# Editing a minibinder against a bacterial PBP domain-containing protein

The target was a bacterial PBP domain-containing protein.

Target sequence: MNRFVNWMVLSAGLWWAVPTVAADFVVVVNPEVAISGLTKDDLKRIYQGEKTEWPGDGAIVPFDQDAGSPLRAAFSKEVLGTTVAEVQTFWINKKMTGGLTGPKVFRSSTLVKKFVARTPGAIAYLAADEVDDTVKVVAVSGL

Starting minibinder: SEEEREYEEDVEEIVKLVLTVMRRRGDYSEEMMKKLIKITMEMMGVDDEALYEDAVERIKKKLQ

Here is the predicted structure of the unmutated complex.
């Protein structure tokens, strides 16, 4: 009495539930920032206030999208590994304990792009379709 | 209205964030609360005295 082996293909369902990131982001810097690439860990350290200067002298000036922005949520998840609310509580606590201020928040991507273009040392993130030659794209390894 | 919805969302977010930080620090003093409200409002880019006072009153009520 032989029982035939049922090898149903069961793996197809595991990868079909890919979460759609609400927006893909591209990291941009002020054109005068000399770097062309960052690691994901460097980017995390920048946005947590642990890395504050570009190589060769110059302050890093990080900007954030609005707290309600899908781009903000995507960046917080992919780079910082957490929610926007947790990032906000992190910076509230940092201000309380050490007087440290988090990245400046702008109400629109248009403003973010404008101020990156005009602010020496600035870094931010934009949707790919908002990038133009007024800002410099930085490749981020690990994304 | 849209402005009323935005106001209510802002004050509820302030209340939530401030209570979260107060609980995690174990400090429920009025001094800590007021300082955290101002820090949170600055972070959110809002500067509205009525919103500040509303947040103070809502948090005091929740701590009773």
């Amino acid at each position: 009495m032989n029982r035939f082996v049922n090898w149903m293909v069961l793996s197809a369902g595991l990868w079909w539930a890919v979460p759609t990131v609400a927006a893909d982001f591209v990291v941009v810097v002020n054109p005068e920032v000399a770097i062309s690439g960052l690691t994901k860990d460097d980017l995390k350290r920048i946005y947590q206030g642990e890395k504050t200067e570009w190589p060769g002298d110059g302050a890093i000036v990080p900007f954030d999208q609005d707290a309600g922005s899908p781009l903000r949520a995507a960046f917080s998840k992919e780079v910082l590994g957490t929610t926007v609310a947790e990032v906000q509580t992190f910076w509230i606590n940092k201000k309380m304990t050490g007087g440290l201020t988090g990245p400046k928040v702008f109400r629109s991507s248009t403003l973010v792009k404008k101020f990156v273009a005009r602010t020496p040392g600035a870094i931010a993130y934009l949707a790919a379709d908002e990038v133009d030659d007024t800002v410099k794209v930085v490749a981020v390894s690990g994304l | 209205s849209e402005e009323e919805r935005e106001y209510e969302e802002d004050v509820e977010e302030i209340v939530k964030l401030v209570l979260t930080v107060m609980r995690r620090r174990g400090d429920y003093s009025e001094e800590m609360m007021k300082k955290l409200i101002k820090i949170t409002m600055e972070m959110m880019g809002v500067d509205d005295e009525a919103l500040y006072e509303d947040a103070v009153e809502r948090i005091k009520k929740k701590l009773q």

All structures and changes in binding described here were predicted by computation, not observed in experiments.

## I39V

Shortening Ile39, in the binder's second helix, gave a mutant that ranked below the starting design. The isoleucine had rested against Ile92, Lys95 and Met96 on a target helix. With valine, the complex could not be modelled reliably. One carbon fewer may have left this greasy patch poorly covered.

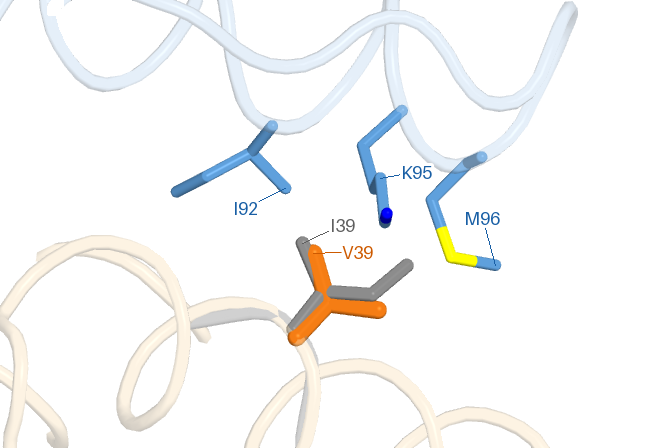
I39V beside target Ile92, Lys95 and Met96, with the old side chain gray, the new one orange and target residues blue. In every panel, a dashed line is a polar contact in that particular model; a bond that most other predictions lack is treated as absent in the text.

## T40A

The T40A edit, one position along, was a predicted loss. Binder Thr40 had touched target Ile92, and the mutant had no dependable binding geometry. Alanine lacks threonine's branch and was perhaps too small to maintain the contact.

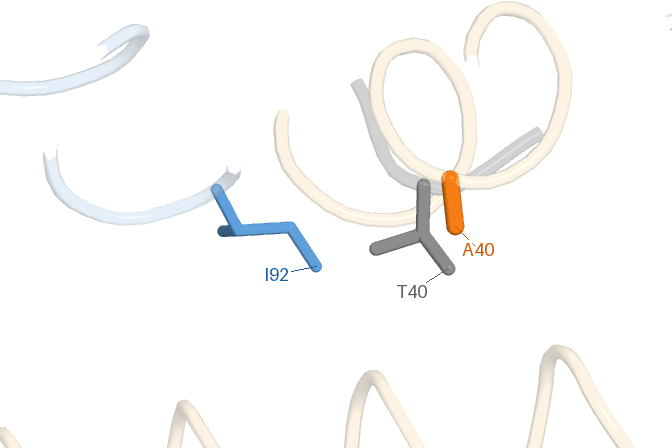
T40A beside target Ile92.

## E42R

Reversing the charge at position 42 of the second helix made the binder rank far worse. Glu42 had only grazed target Lys95, yet the mutant's placement became uncertain. Charges act at a distance, so arginine may have turned an attraction to the lysine into repulsion.

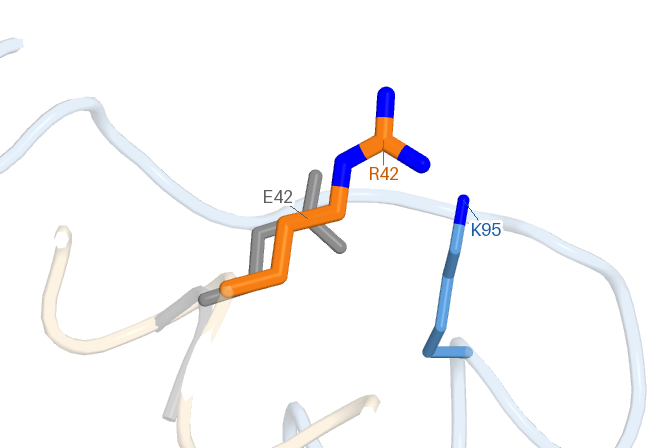
E42R near target Lys95.

## R24Y

Tyrosine at position 24, in the binder's first helix, brought a large predicted loss. Arg24 had formed a salt bridge with target Glu86, which a neutral ring cannot reproduce. No reliable complex emerged, leaving it unclear whether the missing charge or the added ring mattered more.

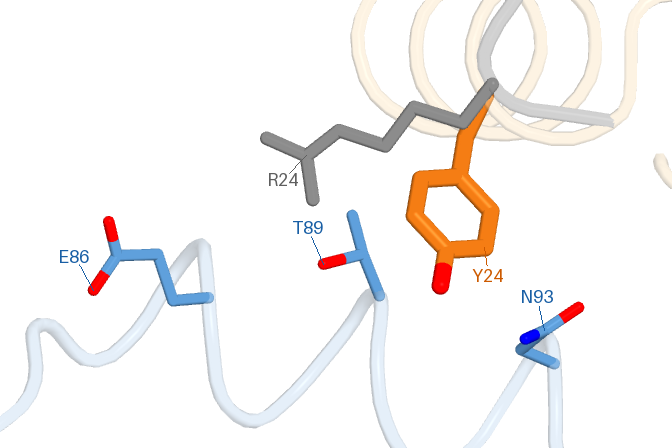
R24Y with target Glu86, Thr89 and Asn93.

## I39D

The I39D mutant ranked much lower and could not be placed confidently on the target. Binder Ile39 had offered a hydrocarbon surface to target Ile92, Lys95 and Met96. Burying aspartate there would probably cost more in lost hydration than the nearby lysine could repay.

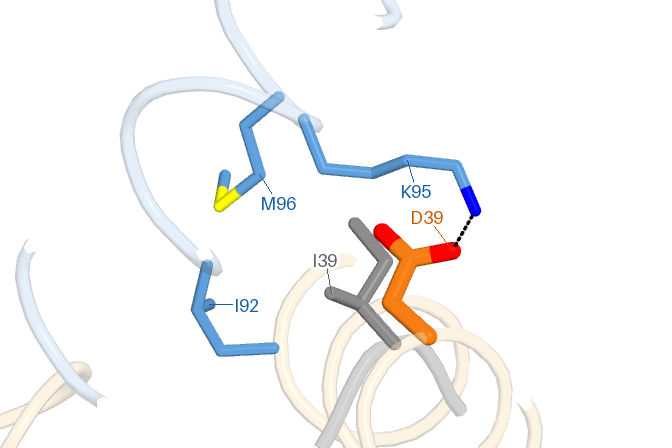
I39D with target Ile92, Lys95 and Met96.

## E42W and M43H

Together, these second-helix edits ranked far worse. Binder Glu42 had lain at the edge of target Lys95, while Met43 had packed against target Gln88 and Ile92. Two rigid rings replaced flexible chains and a negative charge vanished. With the binding geometry uncertain, neither edit could be singled out.

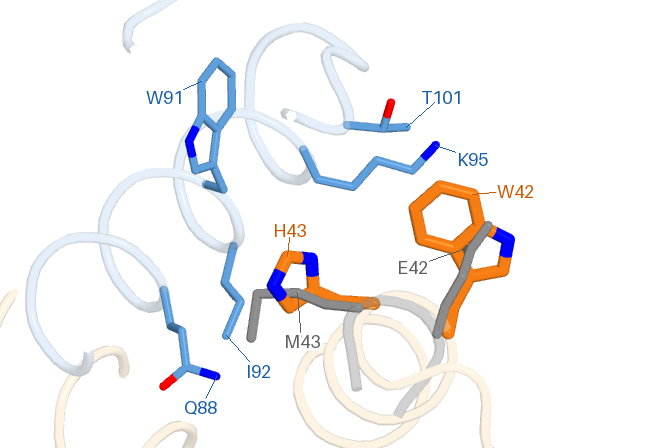
E42W and M43H among target Gln88, Trp91, Ile92, Lys95 and Thr101.

## M32R and E42Q

A large predicted loss followed the pairing of M32R and E42Q, and no trustworthy complex was obtained. The first edit put a charge where binder Met32, in the second helix, had met target Met96. The second neutralized the acid near target Lys95. Either or both could have been responsible.

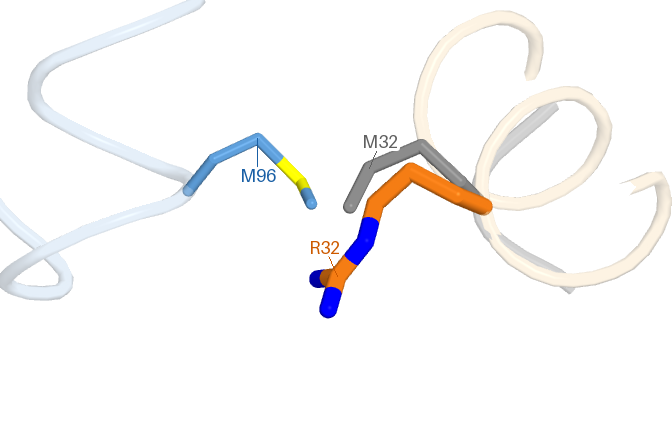
M32R beside target Met96.

## R24Q

With glutamine at position 24, the mutant ranked far higher and became the best design so far. The binder gave up its salt bridge to target Glu86, and Gln24 hydrogen-bonded to target Asn93 instead. Losing that bridge was therefore unlikely to explain the R24Y result by itself. A modest, flexible amide seemed to suit the site better than a long cation or a bulky ring.

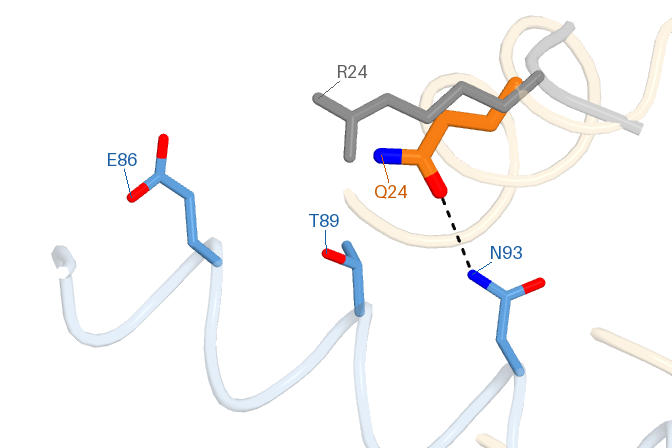
R24Q with target Glu86, Thr89 and Asn93.

## I39W and M43Q

Added to the R24Q design, I39W and M43Q produced a large predicted loss. Both original binder side chains had packed against target Ile92, with Ile39 also reaching Lys95 and Met96, and Met43 reaching Gln88. Tryptophan's bulk or glutamine's polarity might have disturbed this cluster, but the complex was too uncertain to tell.

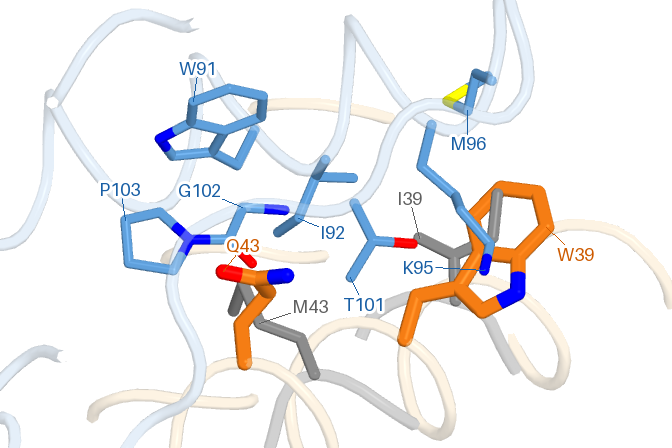
I39W and M43Q near target Trp91, Ile92, Lys95 and Met96.

## E13Y

The E13Y mutant ranked far below the best design so far. Glu13, in the binder's first helix, had hydrogen-bonded to target Gln88. Tyrosine can also form hydrogen bonds, though with a different reach, and in this sequence it yielded no dependable arrangement on the target.

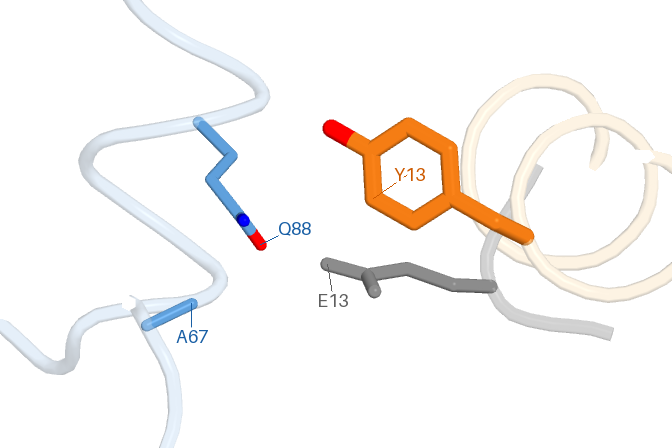
E13Y with target Ala67 and Gln88.

## M43V

Valine at position 43 gave a large predicted gain, and the edit joined R24Q in the best design so far. Binder Val43 kept methionine's contacts with target Gln88 and Ile92 and added Trp91. A compact hydrophobic side chain may have let the helices settle together differently.

Contacts shifted elsewhere too. Binder Asp10 gained a salt bridge to target Arg107, while binder Thr20 left target Thr89 and binder Arg25 lost its hydrogen bond to target Asn93.

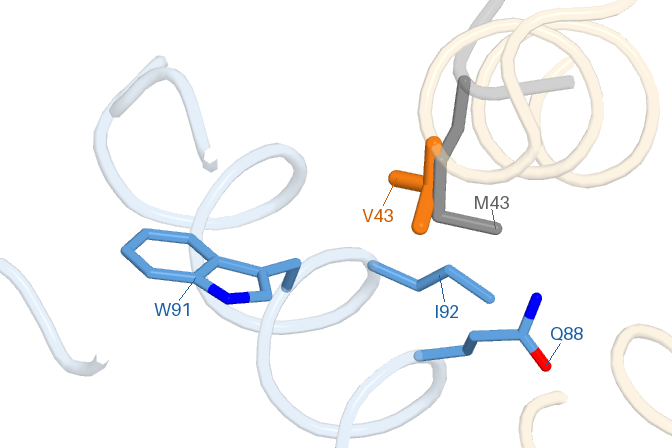
M43V against target Gln88, Trp91 and Ile92.

## T40R

Arginine at position 40 ranked much worse, and the mutant's position on the target was unresolved. Binder Thr40 had lain against target Ile92, an unpromising partner for a long, charged chain. Taken with T40A, this suggested a site suited to a small, branched residue.

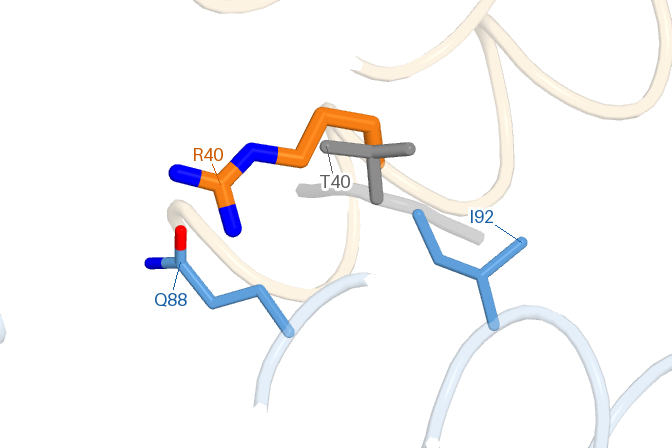
T40R near target Gln88 and Ile92.

## D10R

The D10R edit, in the binder's first helix, left the ranking essentially unchanged and was not kept. It replaced the salt bridge to target Arg107 with two positive charges close together. The contacts did not explain this tolerance, although water may have screened the charges.

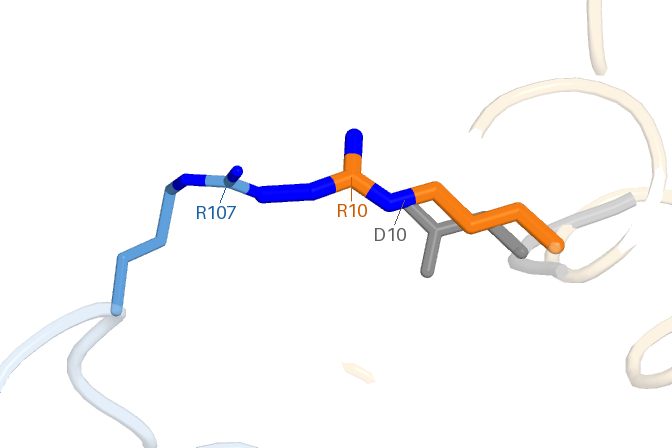
D10R near target Arg107.

## D10R and E13Y

Combining D10R with E13Y ranked better, and both edits entered the best design so far. Binder Glu13 had by now been only brushing target Ala85 and Gln88. Tyr13 packed against both, reached Ala67 in a target loop and hydrogen-bonded to Gln88. Binder Arg10 had no lasting target contact, and binder Leu17 lost its contact with Gln88.

The ring plausibly covered surface that glutamate could not. However, E13Y had ranked far worse before M43V and D10R were present, so its benefit apparently depended on one or both.

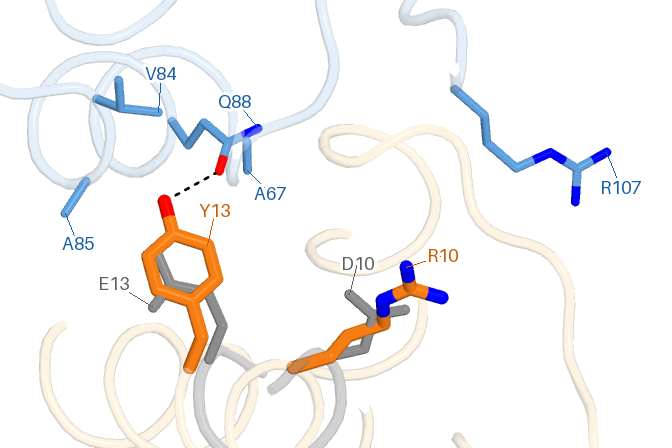
D10R and E13Y with target Ala67, Val84, Ala85, Gln88 and Arg107.

## I39F

The I39F mutant ranked lower than the best design so far. Binder Phe39 still met target Lys95 and Met96 but lost Ile92. Since smaller valine had also ranked lower, the site seemed to select for isoleucine's shape as well as its hydrophobicity.

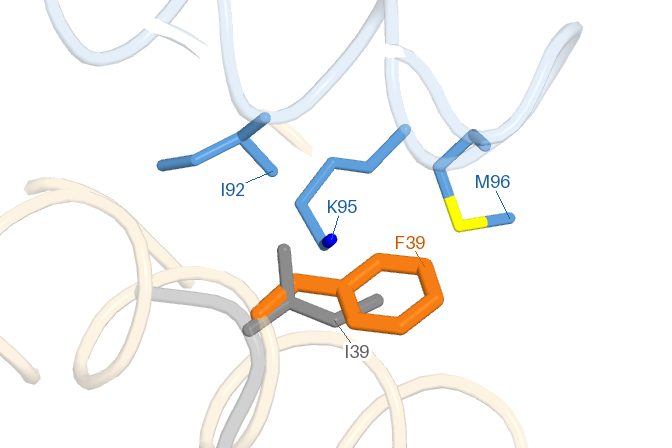
I39F with target Ile92, Lys95 and Met96.

## M44Y

Tyrosine at position 44, in the second helix, was a predicted loss. Binder Met44 had made only glancing contact with target Gln88 and Val105. Tyr44 packed against target Ala67, but binder Tyr13 lost that same partner, while binder Leu17 regained target Gln88. The new ring may have displaced a more useful contact.

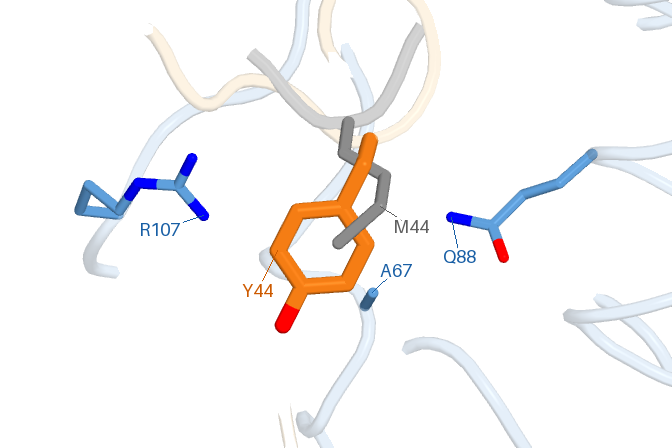
M44Y near target Ala67, Gln88 and Arg107, with the old binder laid onto the new pose.

## M44F

Phenylalanine at the same position ranked far worse. Binder Phe44 packed against target Gln88, which methionine had scarcely reached. Binder Leu17 also regained Gln88, and binder Thr20 and Val21 met target Thr89. Yet binder Tyr13 lost target Ala67, and binder Val43 lost target Gln88 and Trp91. As with tyrosine, a ring here appeared to unsettle its neighbors, and the added contacts did not compensate.

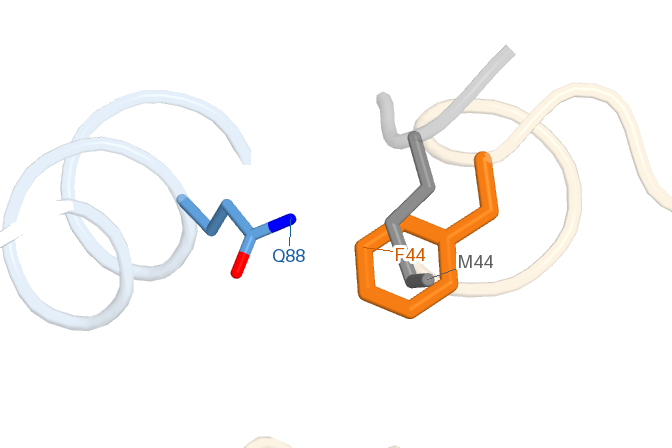
M44F beside target Gln88.

## The final design

The best design overall carried D10R, E13Y, R24Q and M43V. It ranked far above the start, with a confidently predicted interface.

Final sequence: SEEEREYEERVEYIVKLVLTVMRQRGDYSEEMMKKLIKITMEVMGVDDEALYEDAVERIKKKLQ

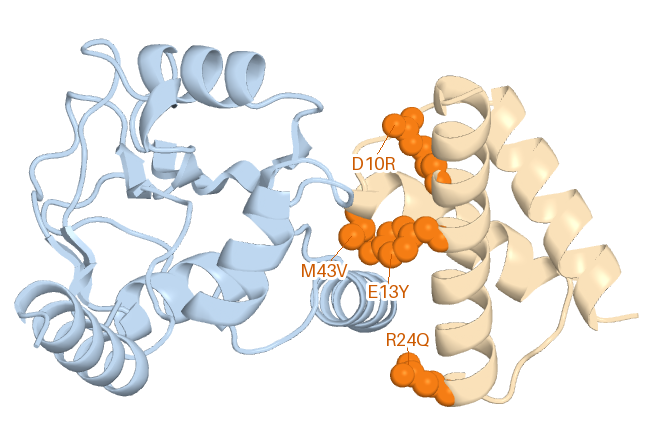
The final complex, with the target pale blue, the binder pale orange and side chains that differ from the start as orange spheres.

## What the target wants from a binder

The predictions favored hydrophobic cover for two residues on the target's helix. Target Ile92 was surrounded by binder Leu17, Val21, Ile39, Thr40 and Val43, and target Met96 by binder Arg25, Met32, Lys35, Leu36 and Ile39. Size and shape mattered: isoleucine was preferred at 39, threonine at 40 and compact valine at 43, where it also reached target Trp91.

Around this core, the predictions favored a glutamine at binder position 24 to hydrogen-bond with target Asn93, and a glutamate at 42, which finally formed a salt bridge with target Lys95. Tyrosine at 13 suited target Ala67, Ala85 and Gln88, but was favored only alongside Val43 and Arg10. Position 10 itself tolerated either charge.

The predictions disfavored shrinking binder residues 39 or 40, putting aspartate at 39 or arginine at 40 or 42, and placing aromatic rings at 24, 39 or 44.